# Designing a minibinder against a bacterial GIY-YIG domain protein

Target, a bacterial GIY-YIG domain-containing protein: MNIKNREKEIEEIVNGVFKIIDKDNIDEIKYDVISRGCPHEPKGLPKNKMGIYMFIYGDRFLKIGRVGNKSNARFVSQHYNPNSSKSNLAKSILKDEDMKDFNLDEKSVGKWIKDECFRIDILVDDSLGIRALSVIESILQYKYKPIYEGFKSQR

Starting binder, 63 residues: NKEEEELEKKLFKELLKEAGPFMMKIFKRNGGGDEEEEEKEFRKFVEKKRDKYDKEIEEERKQ

Folding the sequences together gives this model.
Amino acid sequence: MNIKNREKEIEEIVNGVFKIIDKDNIDEIKYDVISRGCPHEPKGLPKNKMGIYMFIYGDRFLKIGRVGNKSNARFVSQHYNPNSSKSNLAKSILKDEDMKDFNLDEKSVGKWIKDECFRIDILVDDSLGIRALSVIESILQYKYKPIYEGFKSQR
Amino acid sequence: NKEEEELEKKLFKELLKEAGPFMMKIFKRNGGGDEEEEEKEFRKFVEKKRDKYDKEIEEERKQ
């Protein structure tokens, strides 16, 4: 599936979740699906926005997560530095036996993620609320089956 | 195969139809309170549906 088709599919999922939330003014909640590309540079959360981030290598989703408006470090930096938090993308990659052929280490994995992984962000107005954002995250994880920190039985 | 793709699409639509009532049940019961528990409960709901649907897709592959 090419990148433009994937972005449209993600938009259909987000719009589908908005319909099931059953709110009178849900069509007024703004969101943007943003492809950061590959190679990519992360961008900070805009003011009053929450985010979902999605990392893809080849045709495989590696990780999908969410952040509230106060979690900018997780959105822009923690996933590229294995020592920045207890759980992040860089650490997951270094532990994965299937990724050993890339010969990555703590010094090289962050750059590799930026150079070799495609990143998609979903920016959502704070007014949606963290509960609805978590629903979107879970449904994206159902659909795309990310390798790391997804559902227990997923591949 | 195209039959698996159509089954996956059908099961995803069914998930979305069931998710709404389930969300309302959880958020009403836990309203004003424990967002972390609501999140865990919804995630378990989605995970159970995923496990059931993966078995249905595997059965389709055997044909």

The site on the target is largely helical. It includes nonpolar residues such as V17, F18, I20, I21, V135 and I139, along with R131, Y142 and the loop residues K145 and F151. The binder lays two helices against it.

All structures and outcomes here come from computer prediction, so real binding may differ. Each design makes substitutions in the baseline, the best binder so far, and is compared with it.

## Design 1: R50F

Q: Binder R50, in helix 2, lies against target Y142, K145 and Q154. What happens with phenylalanine here?

A: R50F is predicted to be deleterious, and the baseline stays. The variant has no reliable pose, so its contacts are unknown. A rigid ring may fit poorly where a flexible chain lay.

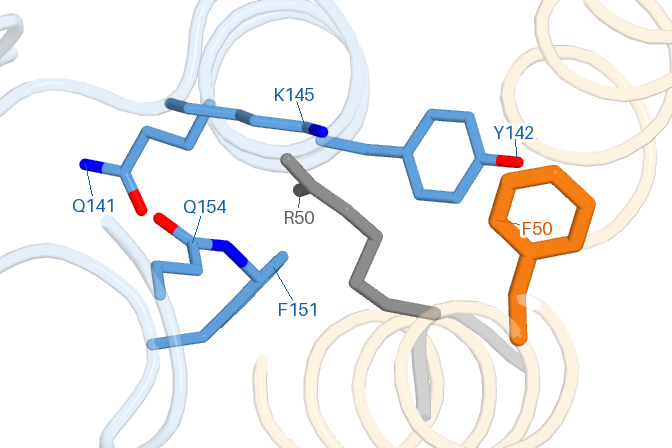
R50F is overlaid on the earlier pose near target Y142, K145 and Q154, with the old side chain gray, the new one orange and target residues blue. Each close-up shows one of several predicted models, with close polar atoms joined by dashes; some don't hold up in repeat predictions, and the text doesn't count them.

## Design 2: M24E

Q: Binder M24, in helix 1, only grazes target I21. How does glutamate compare?

A: The substitution is predicted to be neutral and is not kept. E24 makes no lasting target contact, and binder L16 leaves target I139. The methionine probably contributes little in this pose.

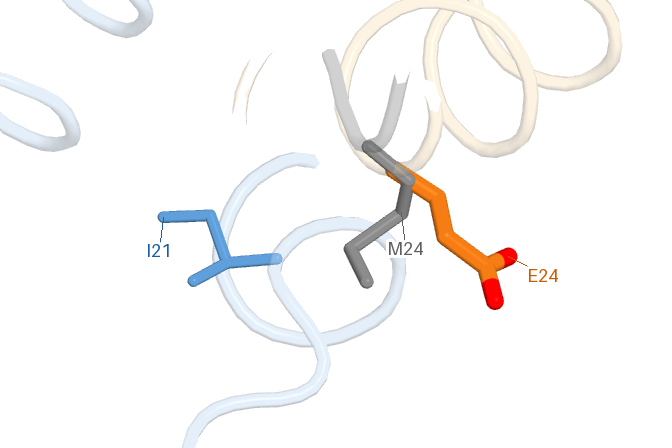
M24E is shown beside target I21.

## Design 3: M23I and E39D

Q: In helix 1, binder M23 rests on target I20, I21 and V135. In helix 2, binder E39 forms a salt bridge with target R66 and a hydrogen bond with S134, but sits near the target's like-charged E137. What do isoleucine and aspartate do together?

A: The pair comes out ahead in the prediction and becomes the baseline. I23 keeps the same nonpolar partners, while D39 trades its old contacts for a salt bridge with target R131. Binder L16, M24 and I26 gain packing on target G16, I20 and V135, respectively, though binder E38 stops packing on R131.

The shorter acid may escape repulsion from E137, and isoleucine may seat helix 1 more snugly. Neither substitution can be credited alone.

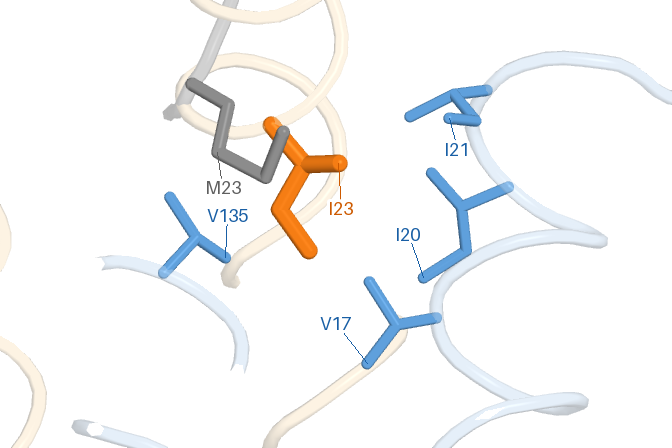
M23I is shown with target V17, I20, I21 and V135.

## Design 4: F42A and V46S

Q: Along helix 2, binder F42 covers target V135 and S138, and binder V46 meets target Y142 and F151. What follows when both become smaller?

A: The combination is predicted to weaken binding greatly and is discarded. No dependable pose emerges. Removing a ring and making its neighbor polar probably strips away much of this helix's nonpolar contact, though the two effects cannot be separated here.

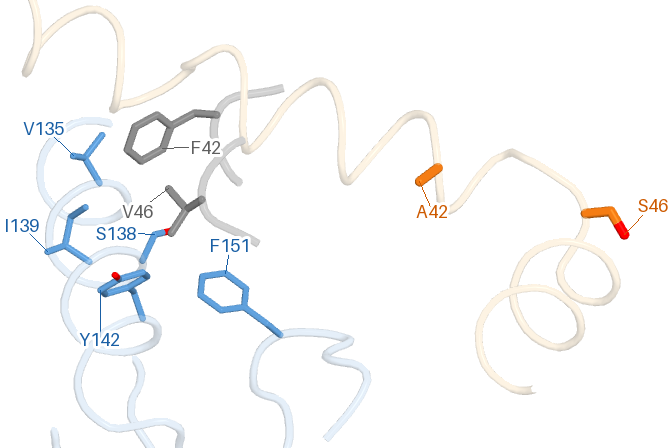
F42A and V46S are overlaid on the earlier pose near target V135, S138, Y142 and F151.

## Design 5: E47R

Q: Binder E47, in helix 2, leans on target F151. What does reversing its charge do?

A: E47R is expected to reduce affinity sharply, so the baseline holds. R47 still touches F151, but binder R43 and V46 lose that ring, and R43 also loses its hydrogen bond to target Q141. A new positive charge between binder R43 and R50, near target K152, may push these side chains out of place.

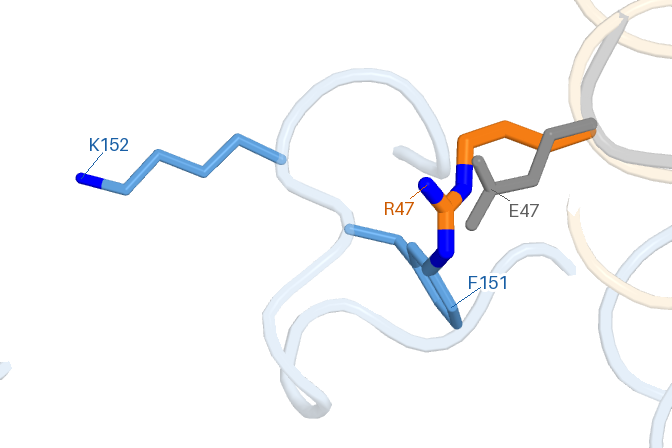
E47R is shown with target F151 and K152.

## Design 6: M24E and R50L

Q: Binder M24 now contacts target I20 and I21. Binder R50 lies along target Y142, K145 and F151, with hydrogen bonds to S153 and the Q141 backbone. How do glutamate at 24 and leucine at 50 fare?

A: This design falls far behind in the prediction and is dropped. Its pose is too uncertain to read. M24E was neutral earlier, which casts suspicion on leucine, a shorter, branched side chain. However, M24 has more contact in this baseline, so either substitution could contribute.

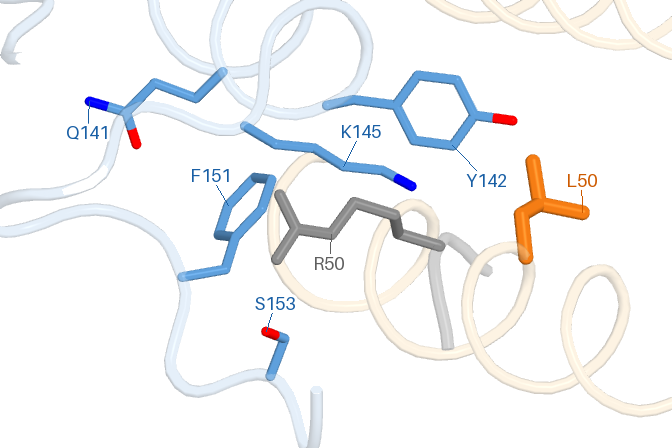
R50L is overlaid on the earlier pose near target Q141, Y142, K145, F151 and S153.

## Design 7: L15F

Q: Binder L15, in helix 1, touches target Y142. What is the effect of an aromatic ring here?

A: L15F is predicted to strengthen binding and joins the baseline. F15 reaches target I139 as well as Y142. Binder F12, F27 and Y53 gain contact with target K143, I136 and K145, respectively. Some contacts go, including binder I23 with target V135 and binder R43's hydrogen bond to target Q141. The broader ring probably covers the nonpolar surface beside Y142 more fully than leucine does.

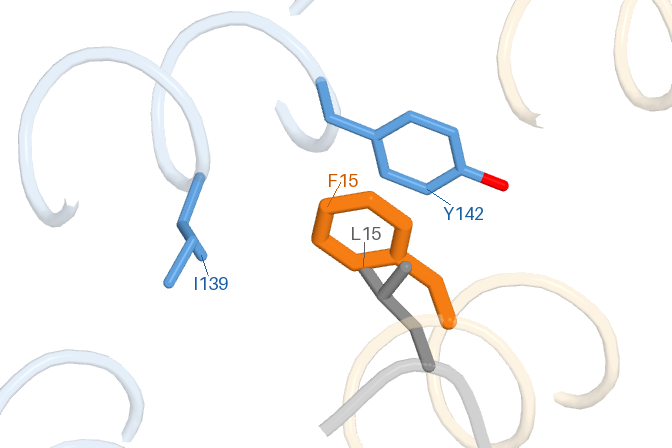
L15F is shown with target I139 and Y142.

## Design 8: D51E

Q: Binder D51, in helix 2, just brushes target K152. Does a longer acid make a difference?

A: The prediction rates it neutral, and D51 stays. E51 finds no consistent partner on the target. The position seems too peripheral for the extra reach to matter.

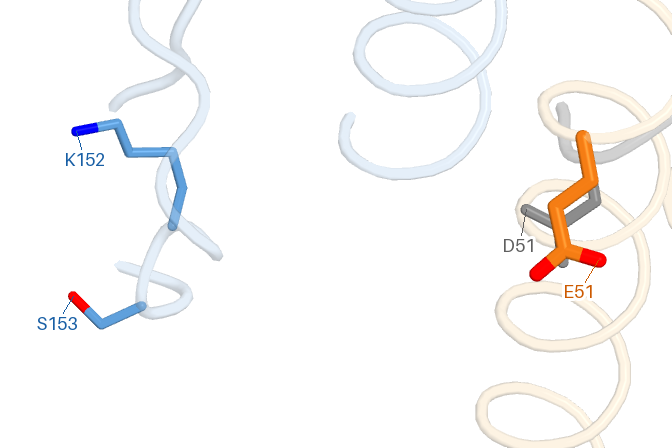
D51E is shown near target K152 and S153.

## Design 9: F27M

Q: Binder F27, in helix 1, nestles among target V17, F18, I21, L128, A132, V135 and I136. How does methionine compare?

A: F27M is predicted to be deleterious and is not adopted. M27 keeps most of these partners but misses L128 and I136. Binder V46 gains target Y142, and binder D54 forms a salt bridge with target K145, evidently without compensating. A slim chain probably fills this hydrophobic pocket less completely than a ring.

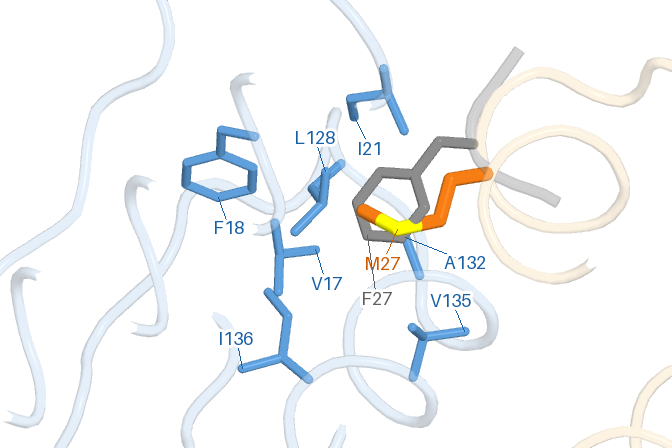
F27M is shown among target V17, F18, I21, L128, A132, V135 and I136.

## Design 10: D54N

Q: Binder D54, late in helix 2, touches target S153 and forms a hydrogen bond with it. What happens without its charge?

A: Predicted binding is about the same, leaving the baseline unchanged. N54 only skims target G150, F151 and S153, while binder V46 loses F151 and binder R50 loses target K145. The charge and hydrogen bond at this edge appear dispensable.

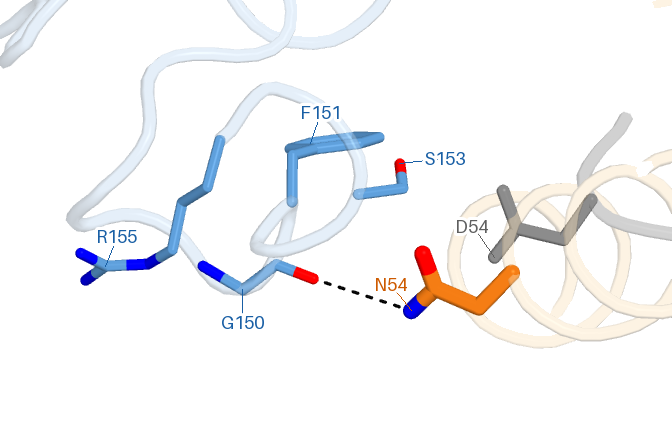
D54N is shown near target G150, F151, S153 and R155.

## Design 11: I26E

Q: Binder I26, in helix 1, sits against target R131 and V135. What does glutamate do in its place?

A: I26E is predicted to be strongly deleterious and is set aside. E26 forms a salt bridge with R131 and still touches V135, but binder E35 loses its own bridge to R131. Other new contacts, including a backbone hydrogen bond between binder G31 and target I130, do not rescue the design. The likely problem is that one salt bridge merely replaces another, while a charge now lies against nonpolar V135.

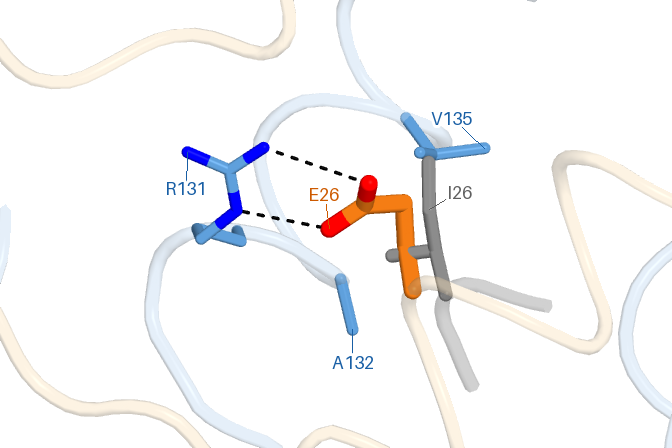
I26E is shown with target R131, A132 and V135.

## Design 12: D39G

Q: Binder D39 forms a salt bridge with target R131. What follows from removing its side chain?

A: D39G is expected to reduce affinity, so aspartate remains. G39 hardly reaches target S134, and the bridge is gone. Packing also shifts in helix 1, where binder I23 exchanges target V17 and I21 for V135 and binder L16 leaves target I139. The lost charge pair is a plausible cause, and glycine may also loosen helix 2.

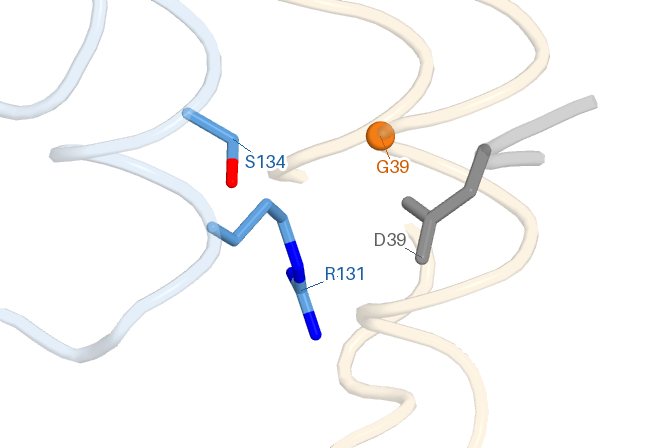
D39G is shown with target R131 and S134.

## Design 13: E35D and V46S

Q: Binder E35, early in helix 2, lies against target R131 and forms a salt bridge with it. Binder V46 rests on target F151. How do aspartate and serine perform together?

A: The prediction puts this design far behind, and neither substitution is kept. D35 makes only a backbone hydrogen bond with R131, and S46 trades F151 for faint contact with target Y142. Among other shifts, binder F27 loses target V17 and I136. Both designs containing V46S fare badly, which suggests a need for nonpolar bulk at 46, but the lost salt bridge may also matter.

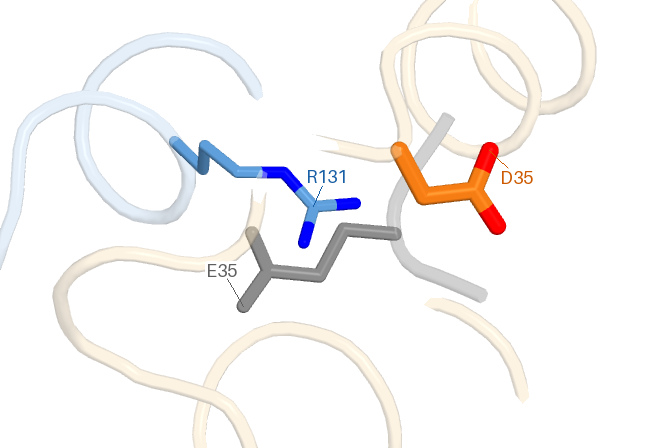
E35D is shown with target R131.

## Design 14: F15W and K49I

Q: Binder F15 covers target I139 and Y142, and binder K49 meets Y142 from helix 2. What do tryptophan at 15 and isoleucine at 49 bring?

A: Together they are predicted to weaken binding severely, and the baseline stands. The variant cannot be placed on the target with confidence. Tryptophan may be too bulky, or isoleucine may lack lysine's reach toward Y142; this design cannot tell us which.

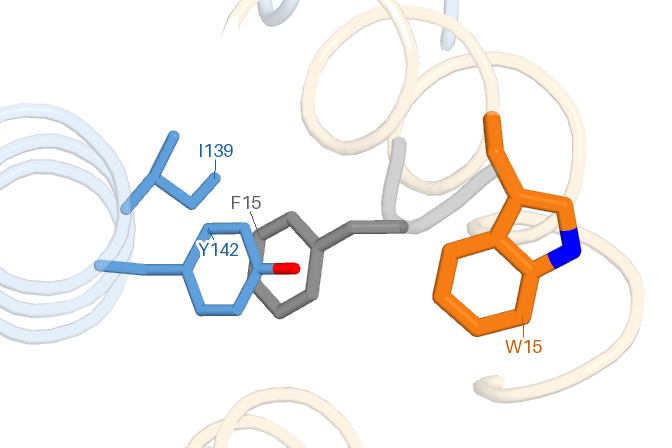
F15W is overlaid on the earlier pose near target I139 and Y142.

## Design 15: E38D

Q: Binder E38, in helix 2, forms a salt bridge with target R131. What happens with the same charge on a shorter side chain?

A: E38D comes out behind in the prediction and is not carried forward. D38 makes only marginal contact with R131. Being one methylene shorter probably leaves the acid too distant to pair with the arginine.

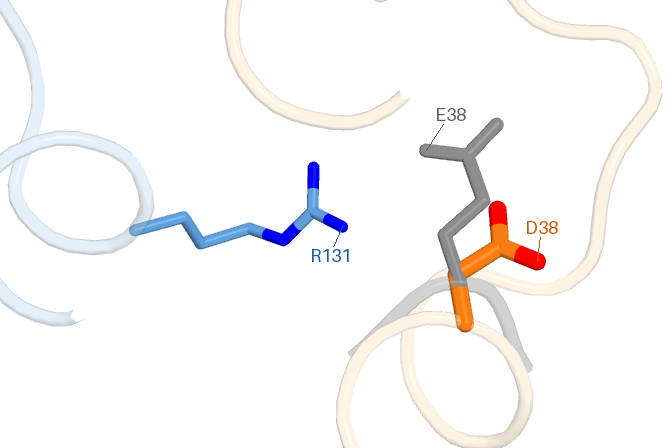
E38D is shown with target R131.

## Design 16: R50M

Q: In this baseline, binder R50 lies against target Y142 and K145. How does methionine fare here?

A: R50M is expected to enhance affinity and becomes part of the baseline. M50 keeps both partners and adds target Q141 and F151. Methionine is long and flexible like arginine but places no positive charge beside K145. Its unbranched shape may explain why it fits where the earlier phenylalanine and leucine designs struggled, although those had different backgrounds and leucine came with another substitution.

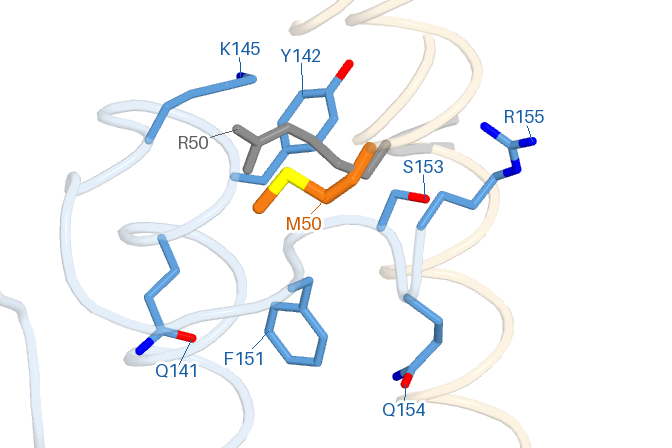
R50M is shown with target Q141, Y142, K145 and F151 and nearby loop residues.

## Design 17: V46A

Q: Binder V46 contacts target F151. What does trimming it to alanine do?

A: A large loss of affinity is predicted, so valine stays. A46 still touches F151, but binder M24 loses target I20 and binder K49 loses target Y142. The local contact does not explain so large an effect. Valine's bulk may help hold both helices in position, which would also fit the serine designs.

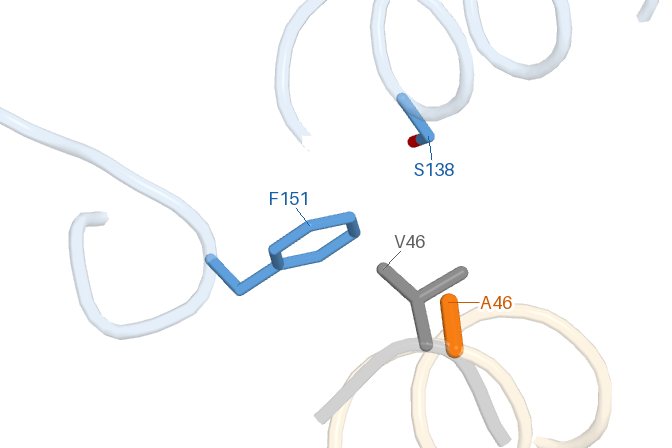
V46A is shown with target S138 and F151.

## Design 18: K28F and Y53D

Q: Binder K28, in helix 1, touches target I21 and forms a hydrogen bond with its backbone. Binder Y53, in helix 2, lies against target K145. What happens with phenylalanine and aspartate, respectively?

A: The pair is predicted to be highly deleterious and is left out. F28 has no stable target contact, D53 exchanges K145 for a hydrogen bond to target Y142, and binder F27 loses target I136. Contacts at both ends of the interface may be suffering, but neither substitution is tested alone.

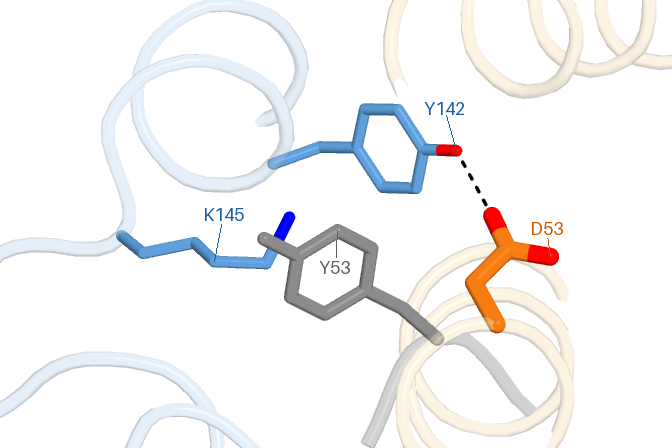
Y53D is shown with target Y142 and K145.

## Design 19: D51E

Q: Binder D51 has no regular target contact in the current baseline. How does glutamate behave in this setting?

A: It is again predicted to be neutral and is not kept. E51 only grazes target S153, consistent with a position at the margin of the interface.

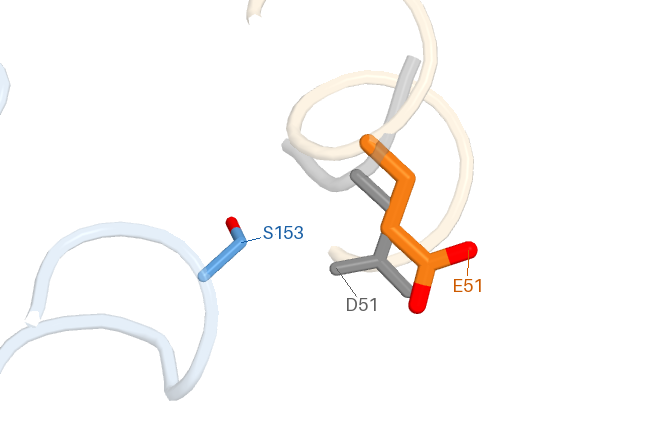
D51E is shown near target S153.

## What this target wants from a binder

Design 16 is the best overall, carrying L15F, M23I, E39D and R50M. It comes out far ahead of the starting binder in the prediction, and its interface is modelled with confidence.

Final binder: NKEEEELEKKLFKEFLKEAGPFIMKIFKRNGGGDEEEEDKEFRKFVEKKMDKYDKEIEEERKQ

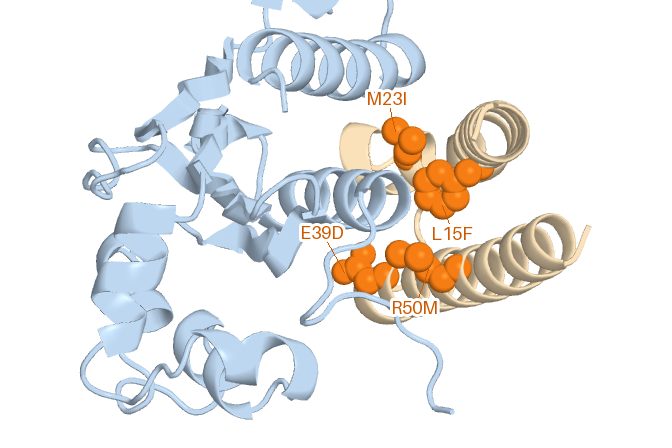
The final complex is shown with the target pale blue, the binder pale orange and the substituted side chains as orange spheres.

The predictions favor a well-filled nonpolar face on helix 1. Binder F27 occupies the pocket that includes target V17, F18, L128 and I136, flanked by binder I23 and I26. Binder F15 covers target I139 and Y142 alongside binder F12.

On helix 2, they favor valine at 46 against target F151 and a flexible, uncharged methionine at 50 among target Q141, Y142, K145 and F151. Target R131 suits acids of the right reach: glutamate at binder 38 and aspartate at 39. Binder E35 also pairs with R131, and binder F42 covers target V135, though both are changed only in combinations. Binder positions 51 and 54 tolerate the conservative substitutions tried.

The predictions argue against shrinking binder 27, 38 or 46, putting glycine at 39, and placing an acid at 26, arginine at 47 or phenylalanine at 50. Around this site, they favor side chains that match the space available, with nonpolar groups on the nonpolar patches and acids positioned to reach target R131.